# Editing a nanobody against an SCP domain-containing protein

The target is an SCP domain-containing protein from Pteriomorphia: MVRSHNALRQCHGCSDLSQAEDLSKDAQMWADIIAEKGFLQYSELSGRGENIIFLDTNGLDPTGAEVTKMWYGQQKFHDFNNPRWRKDTMNFSQVVWRSTSEIGVGVAKIKGRDKMVVVAQYRPAGNGNMPGEFRKNVPPPHQ

The starting nanobody, numbered sequentially: QVQLQESGGGLVQAGGSLRLSCAASGNVTFGALAGWYRQAPGKEREFVAAITKDGKAYYADSVKGRFTISRDNAKNTVYLQMNSLKPEDTAVYYCASSLTNYWGQGTQVTVSS

Computed backbone of the complex, before any changes:
């Protein structure tokens, strides 16, 4: 997960994330909570960015790189010439958010189903929508 | 060394109550989320309850309505009030916090029929 984030962040001229143990513990506990609920809910923990995905596993767990690609794939909906907050790009923009420095990851399986949930938490939080923040923090990829 | 200490377990008859406590020692705090997990013999550790720093509580479906999690930030302590106990609640109960990456010894809860 962290290495795949950092490969993509390097393509956008952003510094590497480091894994934070407290973020990983919070992300794991949140994954356990929403796996019990069975539907997506953001934790709303103060100062935390958060990416969440529910996946059908079909008997095969996805890799951290595959999950990262699913979040990053929202880039196709992002307009680098008019960067702004969008619900359908918020996973992508958090992956590459320039000022974010730390990540923690939690994973939980949903009982009795070939399903799982992956939670990533980030610090400082990305996706701030003050003027100019997206342009600063979501640079276009290098060619 | 273990920095979280669980207590309050014991033997109780079905329908009875117990109150578990988890104290963080030294300068360790519980962080943004704190909670309880449990592990019965031959089973995997499972989520029981969690509470945010703001006091928002979450429960596994199997304990909802019977268990109450609470948090005293001034005392650096998390509690689990367990009411209407059932034999299937028998397990070792473990405290969890975002500020520790290890499990303690836990506290044994045994519910007899």
């Amino acid at each position: 997960m962290v290495r795949s984030h950092n490969a993509l962040r390097q393509c956008h001229g952003c510094s590497d994330l480091s894994q934070a143990e407290d973020l990983s513990k919070d992300a794991q506990m949140w994954a356990d909570i929403i796996a019990e609920k069975g539907f997506l809910q953001y934790s709303e923990l103060s100062g935390r960015g958060e990416n969440i995905i529910f996946l059908d596993t079909n008997g095969l767990d996805p890799t951290g790189a595959e999950v990262t690609k699913m979040w990053y794939g929202q880039q196709k909906f992002h307009d680098f010439n008019n960067p702004r907050w969008r619900k359908d790009t918020m996973n992508f923009s958090q992956v590459v958010w320039r000022s974010t420095s730390e990540i923690g990851v939690g994973v939980a399986k949903i009982k009795g189903r070939d399903k799982m949930v992956v939670v990533a938490q980030y610090r400082p939080a990305g996706n701030g929508n003050m003027p100019g923040e997206f342009r600063k923090n979501v640079p276009p990829p290098h060619q | 060394q273990v920095q979280l200490q669980e207590s309050g377990g014991g033997l109780v008859q079905a329908g009875g109550s117990l109150r578990l406590s988890c104290a963080a020692s030294g300068n360790v705090t519980f962080g943004a989320l704190a909670g309880w997990y449990r592990q019965a013999p031959g089973k995997e550790r499972e989520f029981v309850a969690a509470i945010t720093k703001d006091g928002k509580a979450y429960y596994a479906d199997s304990v909802k309505g019977r268990f109450t999690i609470s948090r005293d930030n001034a005392k650096n302590t998390v509690y689990l009030q367990m009411n209407s106990l059932k034999p299937e609640d028998t397990a070792v109960y473990y405290c969890a916090s975002s500020l520790t990456n290890y499990w303690g010894q836990g506290t044994q809860v045994t519910v007899s029929s």

All structures and binding outcomes here are computer predictions, not measurements.

## Y58->N

Problem: The binder's CDR2 residue Y58 rests against target W30, I33 and K37. How does Y58->N change predicted affinity?

Solution: It probably lowers it. N58 reaches only I33, and binder F47 loses target D32. A short polar side chain likely cannot cover this greasy patch.

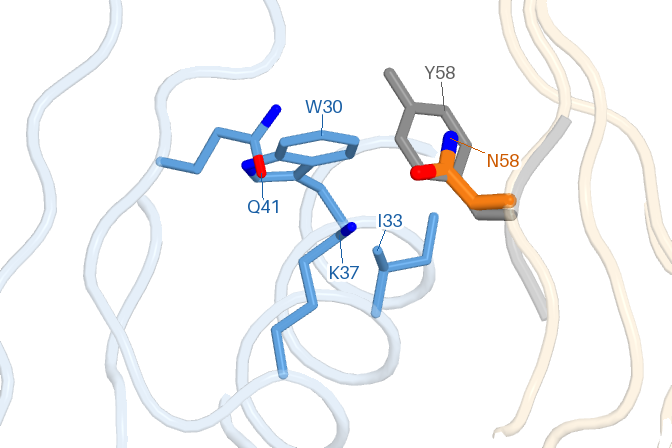
Y58->N near target W30, I33 and K37, with the old side chain gray, the new orange and target residues blue. Dashes in these pictures mark polar contacts in a single prediction; the text follows the consensus of the predictions, so the two can differ.

## L33->Y

Problem: In CDR1, L33 packs against target D26, M29 and L45. What is the predicted consequence of L33->Y?

Solution: Decline, and a large one. No reliable pose emerges, perhaps because the rigid ring is too bulky here.

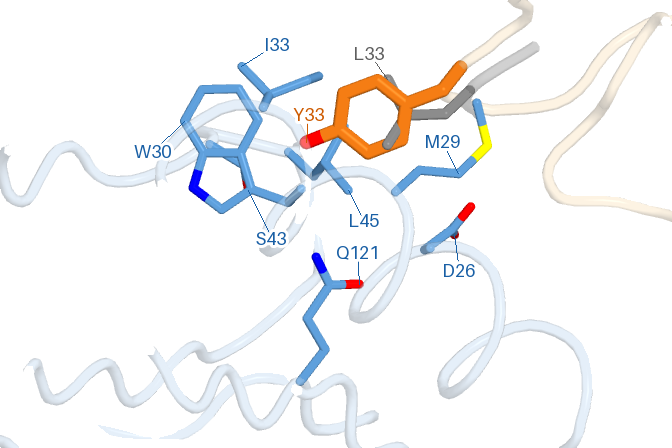
L33->Y beside target D26, M29 and L45.

## T52->S

Problem: CDR2's T52 grazes target L45. Is T52->S predicted to bind better or worse than the baseline, the best design so far?

Solution: Neither; they look about equal. S52 makes no lasting contact, so the lost methyl apparently contributes little. T52 stays.

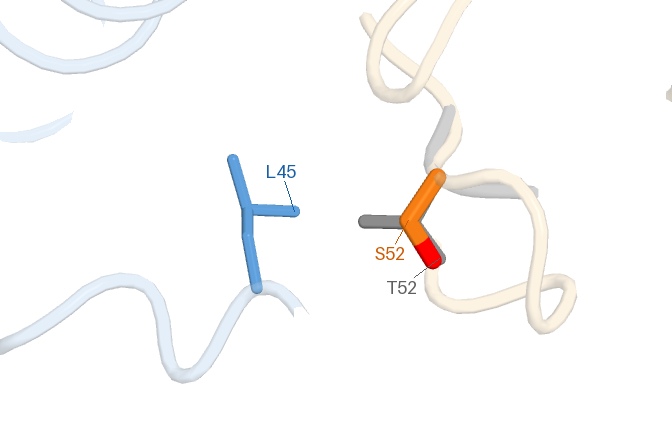
T52->S beside target L45.

## L33->V and A34->G

Problem: L33 meets target D26, M29 and L45, while its neighbor A34 brushes M29. How do L33->V and A34->G change predicted affinity?

Solution: They probably lower it sharply, leaving no dependable pose. Valine may fall short, or glycine may loosen the backbone.

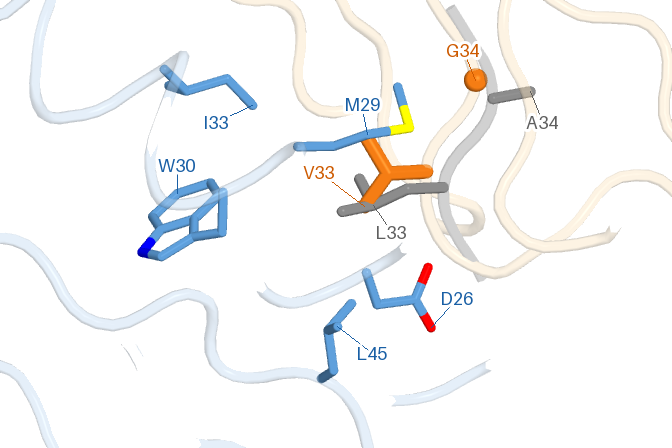
L33->V and A34->G near target D26, M29 and L45.

## K56->R

Problem: CDR2's K56 has no stable target contact. What verdict describes the predicted effect of K56->R?

Solution: Improvement. R56 hydrogen-bonds to the backbone of target S43, plausibly because arginine reaches farther and offers more donors. This mutant becomes the baseline.

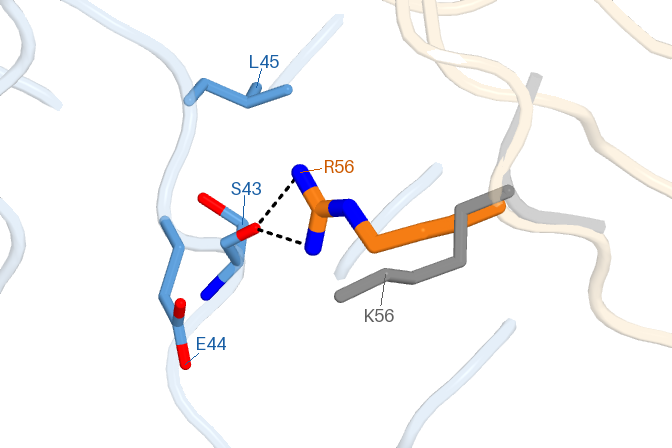
K56->R beside target S43, E44 and L45.

## R56->T

Problem: R56 now holds target S43's backbone. Does R56->T leave predicted binding better or worse?

Solution: Worse. T56 seems too short to reach the target loop, and binder F47 also loses a contact with target E36.

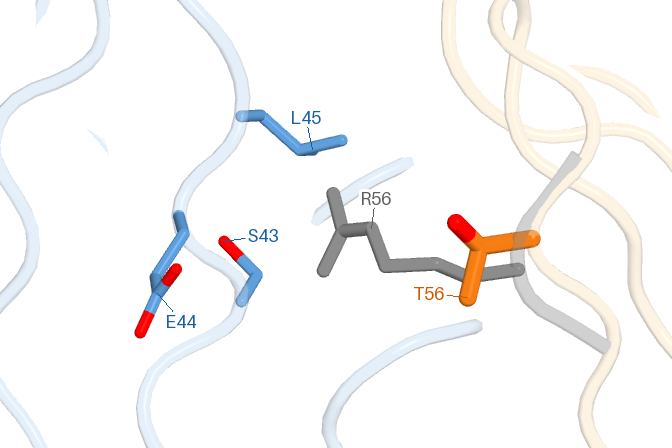
R56->T beside target S43, E44 and L45.

## A50->S and R56->K

Problem: In CDR2, A50 lies against target I33 and R56 bonds to S43. What do A50->S and R56->K do to predicted affinity?

Solution: They probably cut it greatly, and no convincing pose appears. Lysine has already fared worse than arginine, and a hydroxyl against nonpolar I33 may add to the cost.

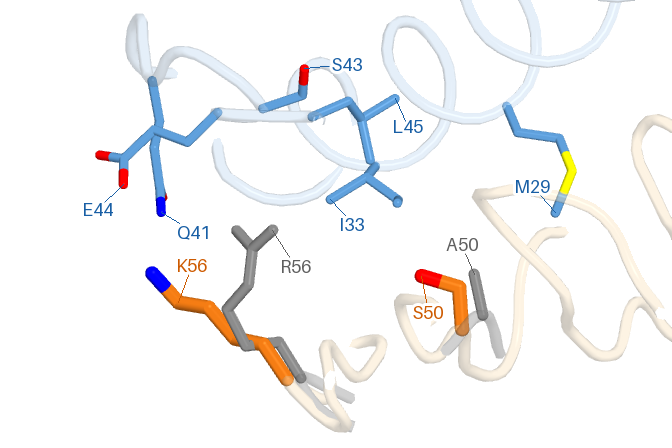
A50->S and R56->K near target I33 and S43.

## S97->R and S98->R

Problem: In CDR3, S97 skims target K25 and S98 touches D22. Sum up the predicted effect of S97->R with S98->R.

Solution: Decline, a steep one, with no trustworthy pose. Despite the nearby acid, two arginines may crowd the helix or be repelled by K25.

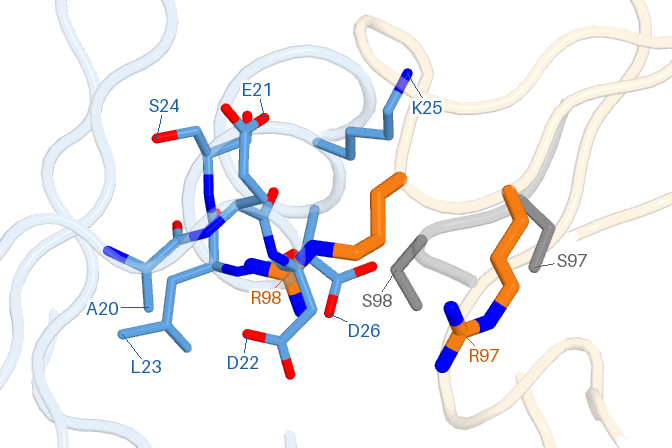
S97->R and S98->R, laid onto the baseline's pose, near target D22 and K25.

## L33->M and T100->G

Problem: L33 contacts target D26, M29 and L45, and CDR3's T100 makes a backbone hydrogen bond to K25. With L33->M and T100->G, is predicted binding better or worse?

Solution: Better, and both edits join the baseline. Those contacts are unchanged, so they do not explain the gain. Flexible methionine may fit more snugly, or glycine may relax the loop.

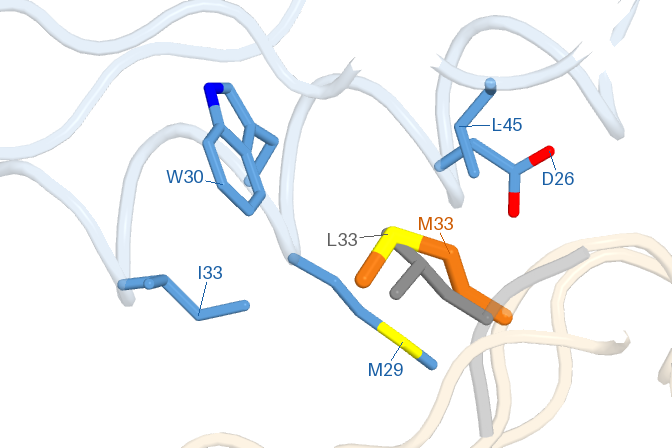
L33->M among target D26, M29 and L45.

## A34->S and G35->I

Problem: CDR1's A34 and G35 each lightly touch target M29. How do A34->S and G35->I change predicted affinity?

Solution: They probably lower it greatly. I35 packs against target M29 and I33, but S34 makes no stable contact and binder F47 loses D32. The added bulk may wedge the surfaces apart.

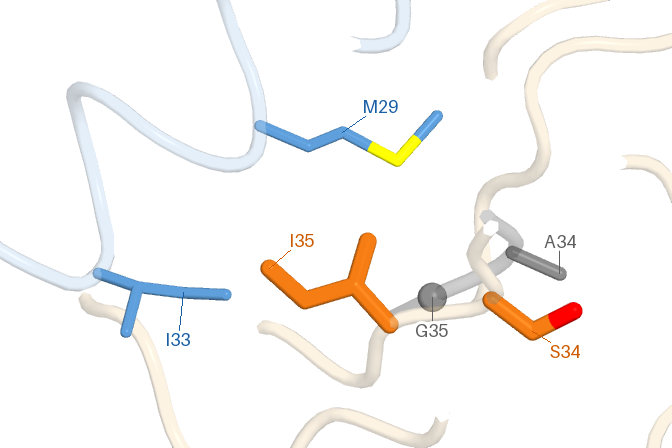
A34->S and G35->I beside target M29 and I33.

## R56->N, Y58->L and Y59->S

Problem: In CDR2, R56 bonds to the backbone of target S43 and E44, Y58 covers W30, I33 and K37, and Y59 grazes E36. Which word describes the predicted effect of R56->N, Y58->L and Y59->S?

Solution: Decline. L58 keeps its partners and S59 gains a backbone hydrogen bond to K37, but N56 only brushes the loop. The pose shifts, adding contacts that include a salt bridge from binder E44 to target K111, while binder M33 loses L45 and Y37 loses D32. The gains apparently do not repay the losses.

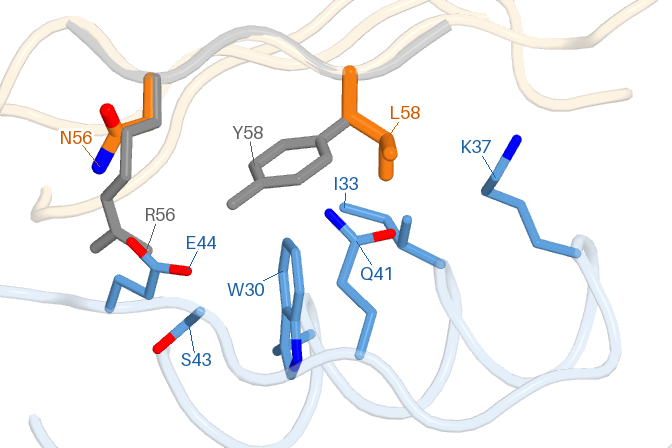
R56->N and Y58->L near target W30, I33, K37, S43 and E44, with the old binder laid onto the new pose.

## Y58->F and Y59->G

Problem: Y58 covers target W30, I33 and K37, and Y59 skims E36. Do Y58->F and Y59->G make predicted binding better or worse?

Solution: Neither, so the baseline stands. F58 keeps the same partners and G59 has no lasting contact, suggesting that Y58's hydroxyl and Y59's side chain matter little.

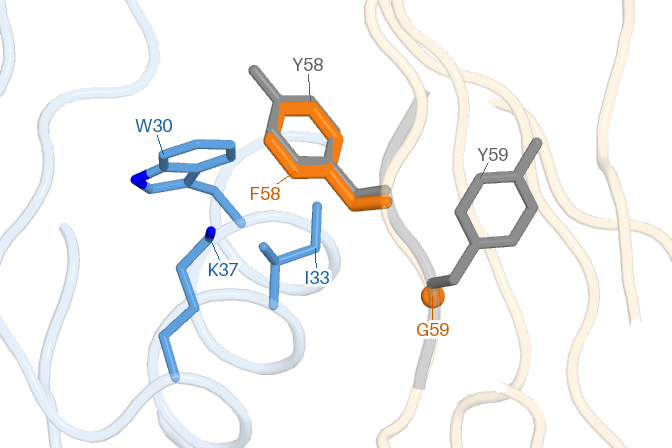
Y58->F and Y59->G near target W30, I33 and K37.

## A50->P, L99->F and G100->R

Problem: A50 meets target I33, while in CDR3 L99 lies against D22 and G100's backbone bonds to K25. How do A50->P, L99->F and G100->R change predicted affinity?

Solution: They probably lower it a great deal. P50 keeps I33, and both it and binder Y37 pick up target M29, but F99 and R100 merely graze K25. Losing CDR3's grip may be the cause, though proline could also strain its strand.

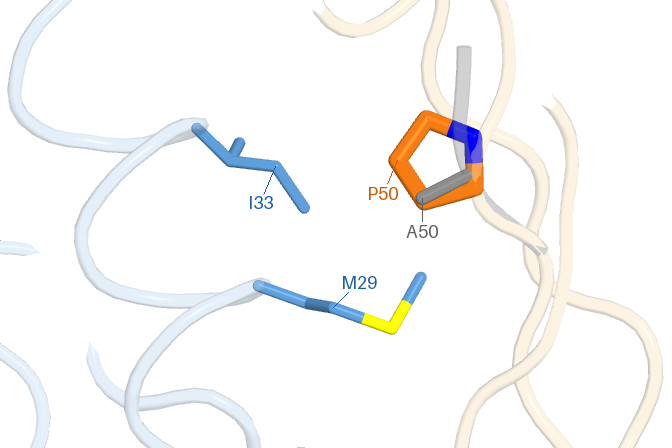
A50->P beside target M29 and I33.

## F30->L, L99->K and N101->S

Problem: CDR1's F30 has no stable contact, L99 touches target D22, and CDR3's N101 brushes K25. What is predicted for F30->L, L99->K and N101->S?

Solution: Improvement, and all three enter the baseline. K99 forms a salt bridge with D22 and S101 a backbone hydrogen bond to K25. L30 stays out of contact, and binder A32 loses target L45. The new polar pairings likely help, though no edit is tested alone.

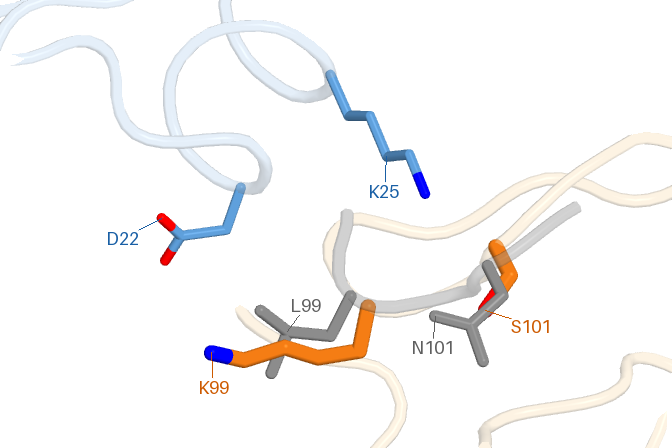
L99->K and N101->S beside target D22 and K25.

## R56->K and S98->E

Problem: R56 bonds to the backbone of target S43 and E44 and packs against E44, while S98 hydrogen-bonds to D26. Do R56->K and S98->E leave predicted binding better or worse?

Solution: Much worse. K56 trades the backbone bonds for a salt bridge with E44, and E98 rests against K25. Binder A32 and M33 gain contacts, but A50 loses target I33, A60 loses E36, and K99's bridge to D22 breaks. Glutamate is plausibly unwelcome near acidic D22 and D26, compounding the loss of arginine.

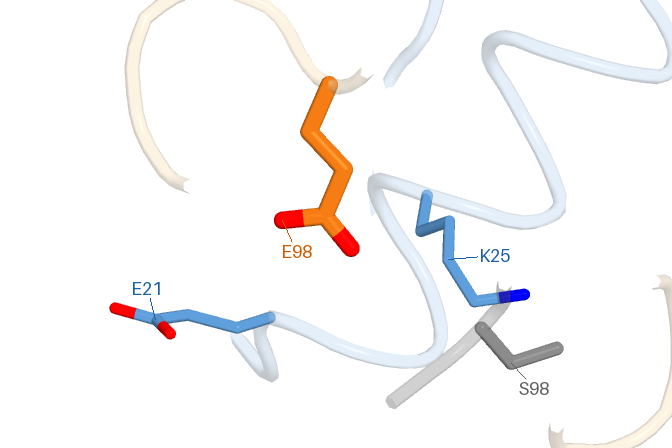
S98->E near target E21 and K25, with the old binder laid onto the new pose.

## What this target wants

The best design carries F30->L, L33->M, K56->R, L99->K, T100->G and N101->S. It has a confidently modelled interface and is predicted to bind far better than the start.

Its sequence: QVQLQESGGGLVQAGGSLRLSCAASGNVTLGAMAGWYRQAPGKEREFVAAITKDGRAYYADSVKGRFTISRDNAKNTVYLQMNSLKPEDTAVYYCASSKGSYWGQGTQVTVSS

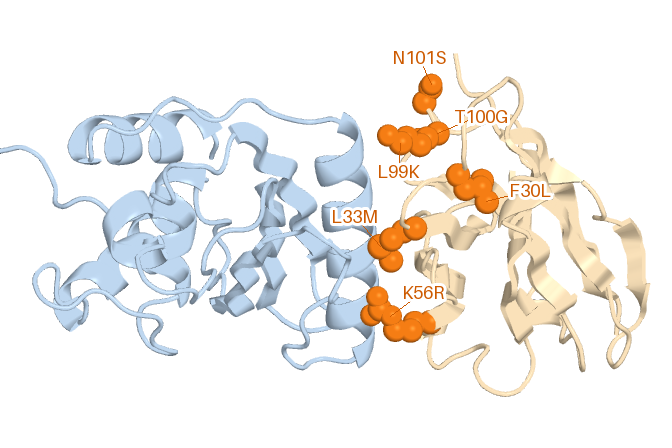
The final complex, target pale blue and binder pale orange, with side chains changed from the start as orange spheres.

The predictions favor a snug nonpolar center: methionine or leucine at binder position 33 against target M29 and L45, small residues at 34, 35 and 50, and tyrosine or phenylalanine at 58 over target W30, I33 and K37.

Around it they favor polar partners: arginine at 56 for the target's S43 and E44 backbone, serine at 98 for D26, lysine at 99 for D22, and G100 and S101 for backbone bonds to K25. The unedited framework adds Y37 and F47 against target D32, and E46 paired with target K111.

They disfavor tyrosine at 33, asparagine at 58 and giving up R56. Mutants with extra bulk at 35, serine or proline at 50, or a long charged residue at 98 also fare poorly, though each carries other edits that may share the blame.